Mutating a nanobody against the thioesterase THEM4

The target was the acyl-coenzyme A thioesterase THEM4 from Actinomycetota, or possibly one domain of it. The nanobody's site consisted mainly of beta strands, along with nearby loops and part of a helix.

Target sequence: MKVAADGTIPEHHPNCLGCGSQNPAGMGLRLRVDGDLLRGTITFDRRHEGAPGIVHGGAVATVLDDSLGSLLIVLGTPAVTANLNVSFRAPALLERPMQIEAWAVGRDGRKLHLHGRLLDNETVIAEAQALFLIVDVTHFESGGHALLPGWEDWSPASDPSPDA

Starting nanobody: QVQLVESGGGVVQPGRSLRLSCAASGFFFDVGLIGWYRQAPGKQRELVASMEALSGSTNYADSVKGRFTISRDNSKNTMYLQMNSLKPEDTAVYYCAKKDRTYSGSIKDYWGQGTQVTVSS

Modelled complex:
Amino acid sequence: MKVAADGTIPEHHPNCLGCGSQNPAGMGLRLRVDGDLLRGTITFDRRHEGAPGIVHGGAVATVLDDSLGSLLIVLGTPAVTANLNVSFRAPALLERPMQIEAWAVGRDGRKLHLHGRLLDNETVIAEAQALFLIVDVTHFESGGHALLPGWEDWSPASDPSPDA
Amino acid sequence: QVQLVESGGGVVQPGRSLRLSCAASGFFFDVGLIGWYRQAPGKQRELVASMEALSGSTNYADSVKGRFTISRDNSKNTMYLQMNSLKPEDTAVYYCAKKDRTYSGSIKDYWGQGTQVTVSS
């Protein structure tokens, strides 16, 4: 899996709940690299409703978790979620374009410390602090399926050519 | 506890090459903004080369483009600066640096102690 030349991040898998284009329940998350973090925009609709007019907390957590997983593509580091701690700061409203930001805070051996947040304009709606554990790519065969095409070789974003 | 330690400086003739290394302890070069800065006597510290660790995107001072290359080896937790075609005006103390985004989203800076590079005939 590779980051596109314009910085956009490919969907993890066509059926991914967060970013998958072929999942009818998919949330359509799309992210791009912007300096030292990932940025994207998401608008929730009635499929994601919890209380009337308010996005379900689980939908918010899904988008945050998927955004953190997208960092793994850029880092070139297969990892699994070990802990996801979501703080809900304000109601997430349906039909509002909101911004997602995700970044890596640090790494300690196999531990990746990642942070994400969902913003409505400048208001923080929710934040996630997460621990991911670096694993061998064969971990993803635990579901009884072969690795997806392109998952055999995780490569970080390449340095630009010296001539560029 | 975070430390950056530079090595590889020295005295060389114009036109020669040097490779600087920066070893990190307590964090990694696969996150944040990593880079090399230099300070000549009587001048302000200036950017030489930087890399956005997440994207691998690099930035070079105009005075070093085409001559210097920043790189890293994350398995050794080490960042490098390859300096080719050295000129007397490259004489400076060279510092490695790392700028990390904290959980709050603010930026925290880390600096090495520096290594001297002297280019003279």

All structures and effects on binding here came from computation, not from experiment. Residues are numbered sequentially along each chain, without an antibody numbering scheme. Each mutant was made from and compared with the best design so far, called the reference, which was initially the starting nanobody.

The first mutant changed Arg101 to Ala in the nanobody's CDR3. The arginine formed a salt bridge with target Asp36 and lay against target Leu37 and Trp103. Predicted affinity decreased, so the arginine stayed. The mutant could not be placed confidently on the target, but alanine has neither the charge to pair with an aspartate nor the length to cover its hydrophobic neighbours, which probably explained the loss.

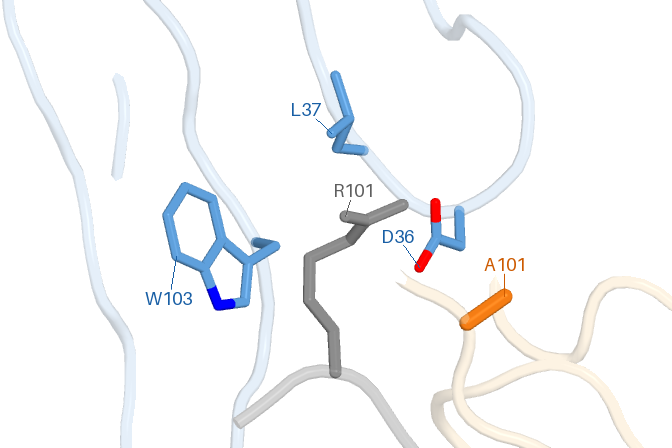
Arg101 to Ala, laid onto the reference pose, with the old side chain in gray, the new one in orange, and target Asp36, Leu37 and Trp103 in blue. Each close-up shows one of several predicted models, with close polar atoms joined by dashes; the text goes by what most predictions agree on, which may be fewer bonds.

In CDR2, Leu54 to Pro replaced a side chain that rested on a hydrophobic patch formed by target Leu37, Leu71, Val74 and Leu75. The modelled interface deteriorated, and the mutation was dropped. No reliable pose emerged. Proline has less reach than leucine and restricts the backbone, so it may have both uncovered the patch and distorted the loop.

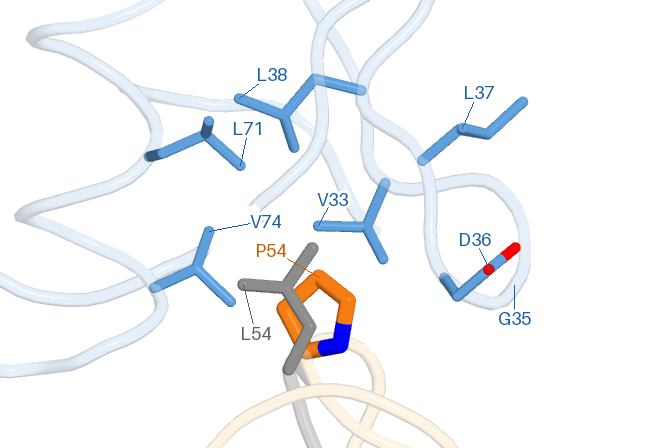
Leu54 to Pro, with target residues including Leu37, Leu71 and Val74.

Leu54 to Trp put a large aromatic group in place of the same leucine, facing the same patch. It was predicted to diminish binding, and leucine was retained. Again the binding geometry was uncertain. Hydrophobicity alone was apparently not enough, perhaps because a broad, rigid indole could not fit where a branched aliphatic chain did.

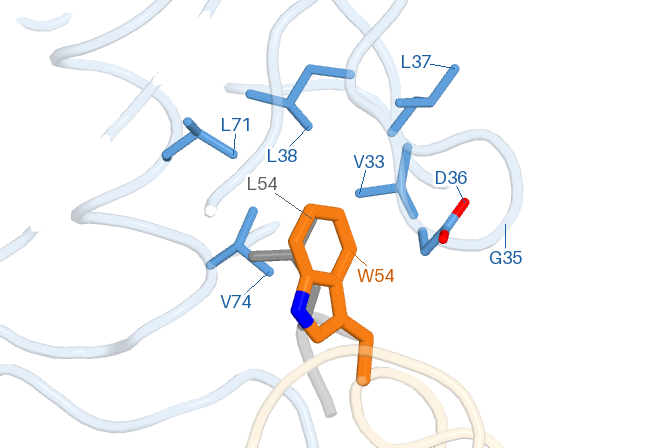
Leu54 to Trp, with target residues including Val33, Leu37, Leu71 and Val74.

Next came Phe28 to Thr in CDR1, where the ring leaned on target Arg107. The modelled interaction got stronger, and this mutant became the reference. Threonine still touched Arg107, while elsewhere the nanobody's Leu54 gained a contact with target Val33. A small polar side chain may have been easier to accommodate beside the arginine, letting the loops settle differently.

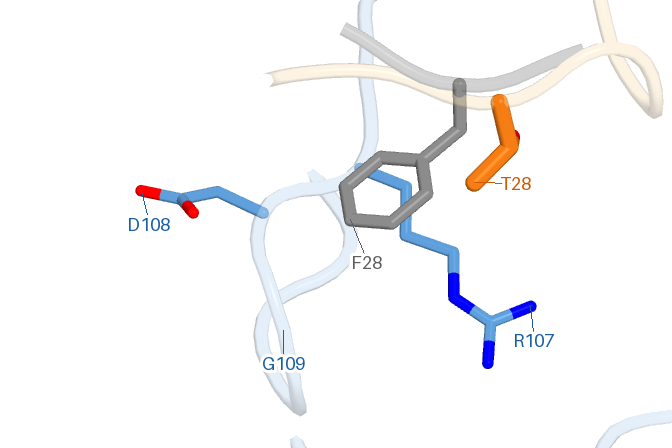
Phe28 to Thr beside target Arg107, Asp108 and Gly109.

Leu54 to Gln was made in this new reference, in which the leucine contacted target Val33, Asp36, Leu37, Leu38, Leu71 and Val74. Predicted affinity decreased sharply, and the mutant was set aside. It gave no dependable pose. Glutamine is close to leucine in size, so the likely problem was polarity: burying an amide strips away its water, and a mostly nonpolar surface offers few hydrogen bonds in return.

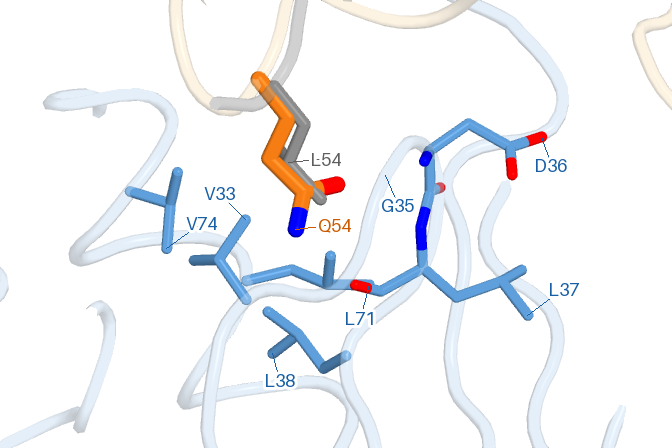
Leu54 to Gln, overlaid on the reference pose near target Val33, Leu37, Leu71 and Val74.

Back in CDR1, Val31 to Phe altered a residue whose only partner was target Ala104. The modelled interface improved greatly, and Phe31 joined Thr28 in the reference. The ring lay across target Ala104, Val105 and Gly106, although the nanobody's Leu54 lost touch with target Leu71. Alanine and glycine leave a strand's backbone relatively exposed, and a flat ring probably covered this stretch much better than the short valine could.

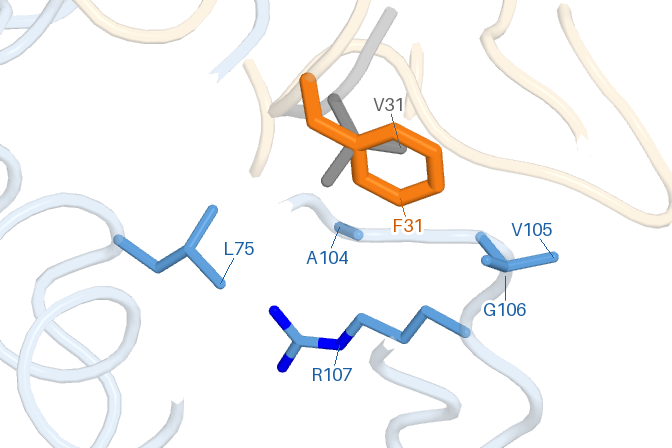
Val31 to Phe, with target Leu75 and the stretch from Ala104 to Arg107.

Ala53 to Leu enlarged a CDR2 residue that had no consistent contact with the target. The modelled interaction got weaker, so alanine remained. Leucine found no steady partner either, and the nanobody's Thr28 lost its contact with target Arg107. The effect may have been indirect, since the contacts at position 53 did not explain it.

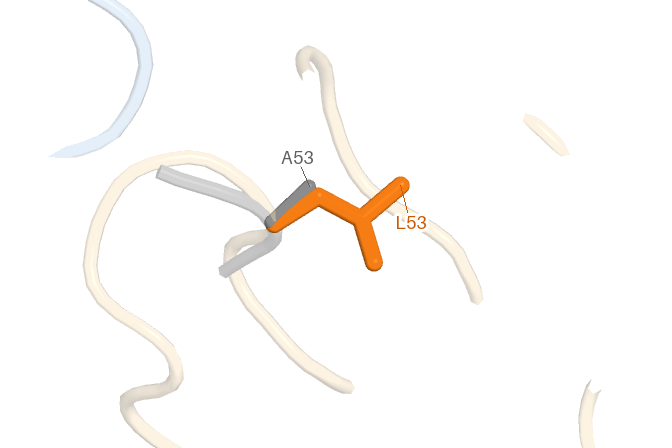
Ala53 to Leu, with no target residue near enough to be drawn.

Another mutant carried Asp30 to Tyr. This CDR1 aspartate made a salt bridge with target Arg107 and also touched target Leu75. The mutation was predicted to diminish binding severely and was not kept. The complex could not be modelled with confidence. Tyrosine removed the negative charge facing the arginine and added considerable bulk, and either could have been responsible.

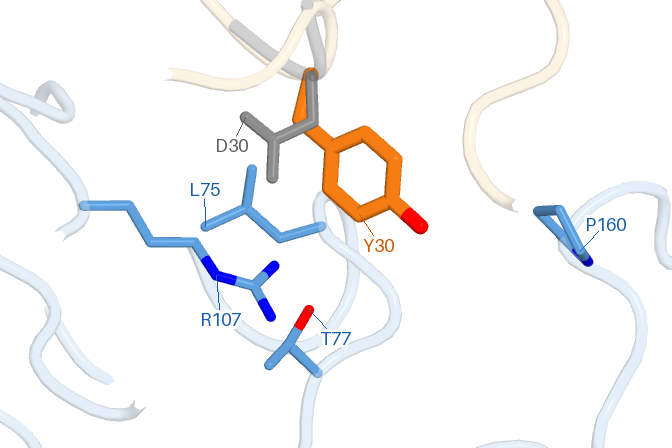
Asp30 to Tyr among target Leu75, Thr77, Arg107 and Pro160.

Thr28 to Phe restored the starting residue where threonine met target Arg107, this time with Phe31 present in the nanobody. Predicted affinity decreased, and Thr28 stayed. The ring touched Arg107 too, so the contacts alone did not account for the difference. Still, threonine was preferred with either valine or phenylalanine at position 31, which suggested that the preference did not depend on that neighbour.

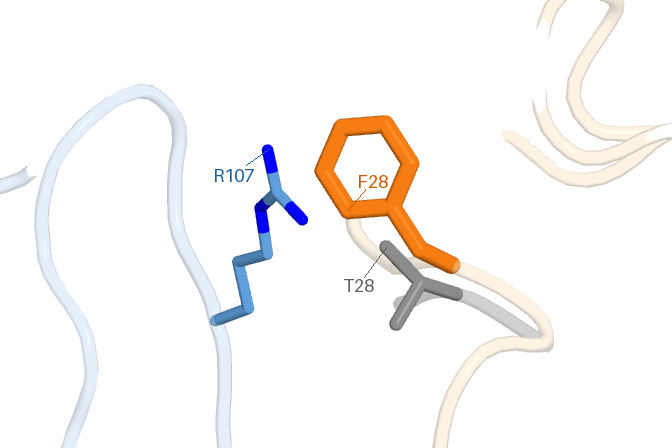
Thr28 to Phe next to target Arg107.

Leu54 to Glu introduced an acid where the reference's leucine sat against target Asp36, Leu37 and Val74. The modelled interface deteriorated markedly, leaving the reference unchanged. There was no trustworthy pose to inspect. A carboxylate here would presumably be costly to bury and be repelled by Asp36, though the glutamine result suggested that polarity was damaging even without a charge.

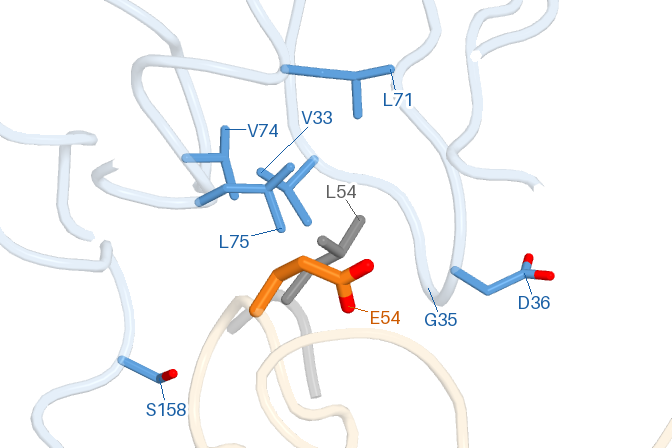
Leu54 to Glu, superimposed on the reference pose near target Val33, Asp36, Leu71 and Val74.

In CDR3, Tyr103 to Leu replaced a residue that packed against target Val105, His115 and Gln129 and made a backbone hydrogen bond to His115. The modelled interaction got weaker, and tyrosine was kept. Leucine still reached His115 and Gln129, but the Val105 contact and the hydrogen bond were gone. New contacts elsewhere, from nanobody Phe31, Thr69 and Arg72 to target Leu75, Pro162 and Asp159 respectively, did not compensate. The tyrosine probably spanned the strands better and helped align the hydrogen bond.

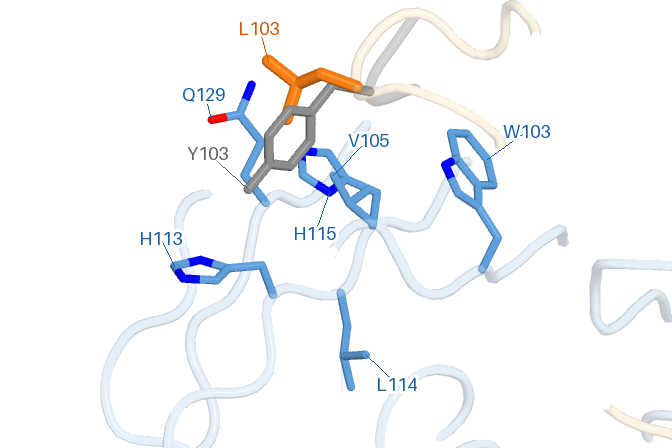
Tyr103 to Leu, with target residues including Val105, His115 and Gln129.

Phe31 to Leu exchanged the ring lying on target Ala104, Val105 and Gly106 for an aliphatic chain. Predicted affinity decreased steeply, so Phe31 remained. Leucine touched Ala104 and Gly106 but missed Val105. Nanobody Thr28, Asp30 and Leu54 also lost their respective contacts with target Arg107, Leu75 and Leu37, while nanobody Met51, Thr58 and Thr69 picked up Asp159, Pro160 and Pro162 near the target's C terminus. With valine and leucine both well behind phenylalanine, a broad, flat side chain seemed important for seating the nanobody.

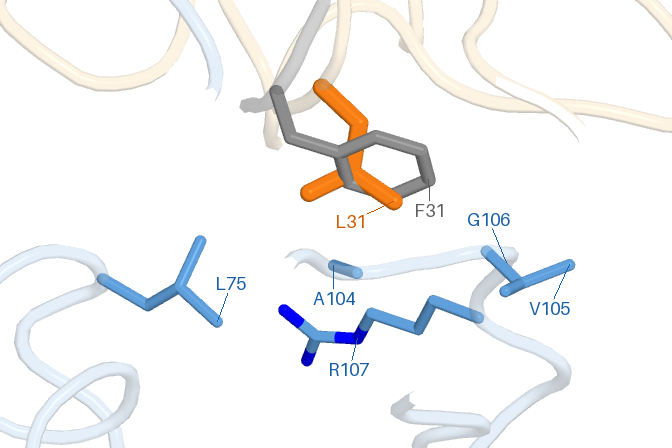
Phe31 to Leu beside target Leu75, Ala104, Val105, Gly106 and Arg107.

Gly56 to His added a side chain at a CDR2 position with no regular partner on the target. Predicted affinity was essentially unchanged, and the reference kept its glycine. The histidine touched target Ala157 and hydrogen bonded to Asp159. Nanobody Met51 and Arg72 also reached that aspartate, and nanobody Thr69 met target Pro162. These extra contacts may have counted for little because the target's C-terminal stretch was exposed or mobile.

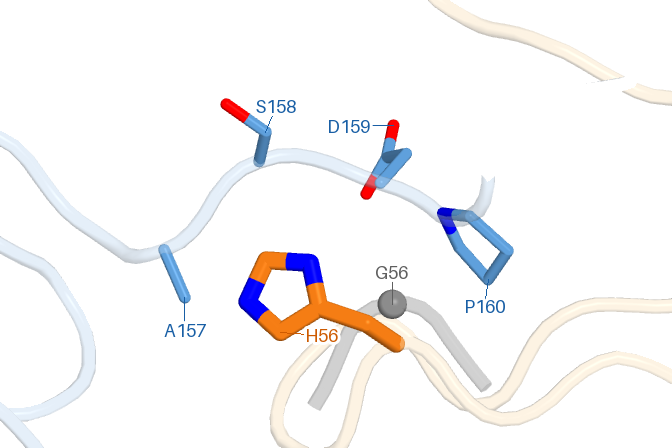
Gly56 to His alongside target Ala157, Ser158, Asp159 and Pro160.

Arg101 to Gly revisited the CDR3 arginine, which still paired with target Asp36 and lay on target Leu37 and Trp103. The modelled interaction got much weaker, and the mutation was discarded. As with alanine, no convincing pose was found. Both mutations removed the charge and the long side chain, and glycine may also have loosened the loop, although the two were made in different references.

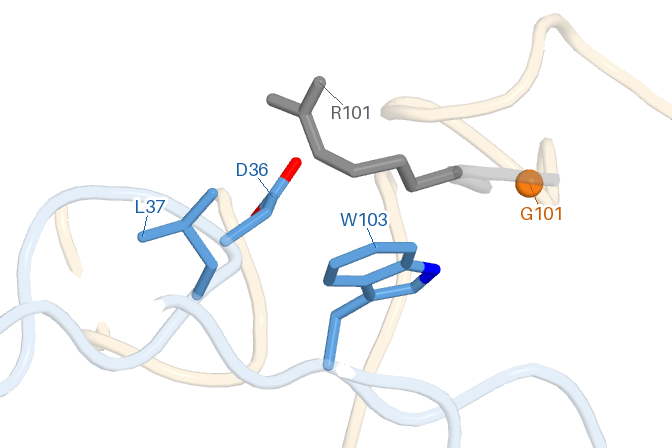
Arg101 to Gly, with target Asp36, Leu37 and Trp103.

Ser55 to Met lengthened a CDR2 residue that only grazed target Val33. This was predicted to boost binding, and the mutant became the reference. Methionine settled against target Val3, Gly7 and Val33. Its flexible, nonpolar chain probably reached a surface for which serine was too short and too polar, extending the hydrophobic contact made by the nanobody's neighbouring Leu54.

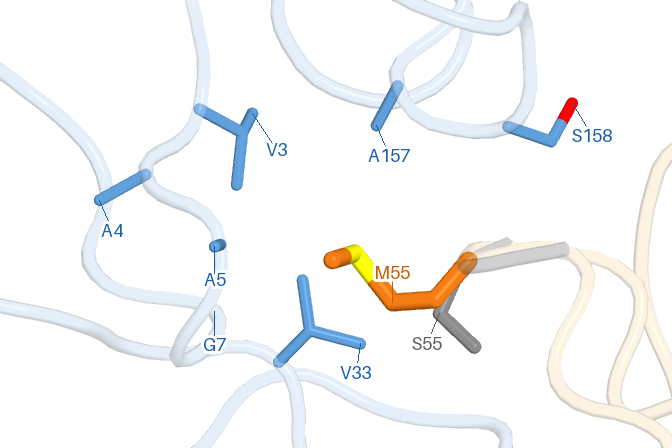
Ser55 to Met, with target residues including Val3, Gly7 and Val33.

That mutant was the best design overall, combining Phe28 to Thr, Val31 to Phe and Ser55 to Met. Its predicted affinity was far higher than that of the starting nanobody, and its interface was modelled with confidence.

Final nanobody: QVQLVESGGGVVQPGRSLRLSCAASGFTFDFGLIGWYRQAPGKQRELVASMEALMGSTNYADSVKGRFTISRDNSKNTMYLQMNSLKPEDTAVYYCAKKDRTYSGSIKDYWGQGTQVTVSS

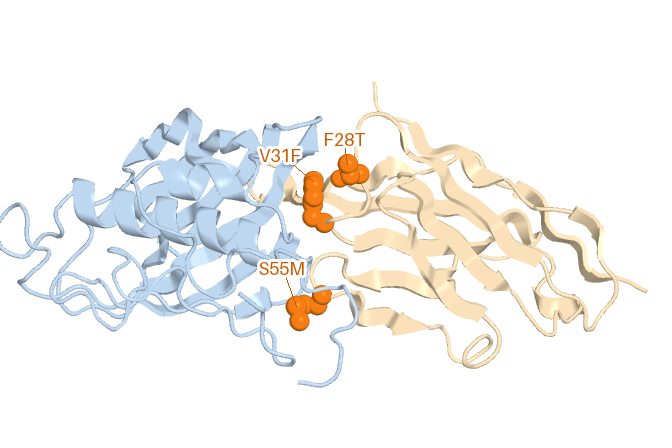
The final complex, with the target in pale blue, the nanobody in pale orange and the side chains that differ from the start as orange spheres.

Taken together, the predictions favored a binder with well-fitted hydrophobic side chains and complementary charges. On the nanobody, that meant a flat aromatic at position 31 over target Ala104 to Gly106, leucine at 54 against target Leu37 and Val74, a long nonpolar residue such as methionine at 55, and tyrosine at 103 across target Val105 and His115. They also favored keeping nanobody Asp30 opposite target Arg107 and nanobody Arg101 opposite target Asp36, with threonine at 28. The final model had further hydrogen bonds, from nanobody Thr102 to target Trp103 through the backbone and from framework Arg72 to target Ser158, but no mutant tested them.

The predictions disfavored giving up either salt bridge, replacing the rings at 31 or 103 with aliphatic chains, and adding bulk at 28 or 53. At position 54 they went against proline, tryptophan and especially polar or acidic residues. Extra contacts with the target's C-terminal stretch brought no evident benefit, so where a side chain landed and how well it fitted appeared to matter more than simply touching more of the target.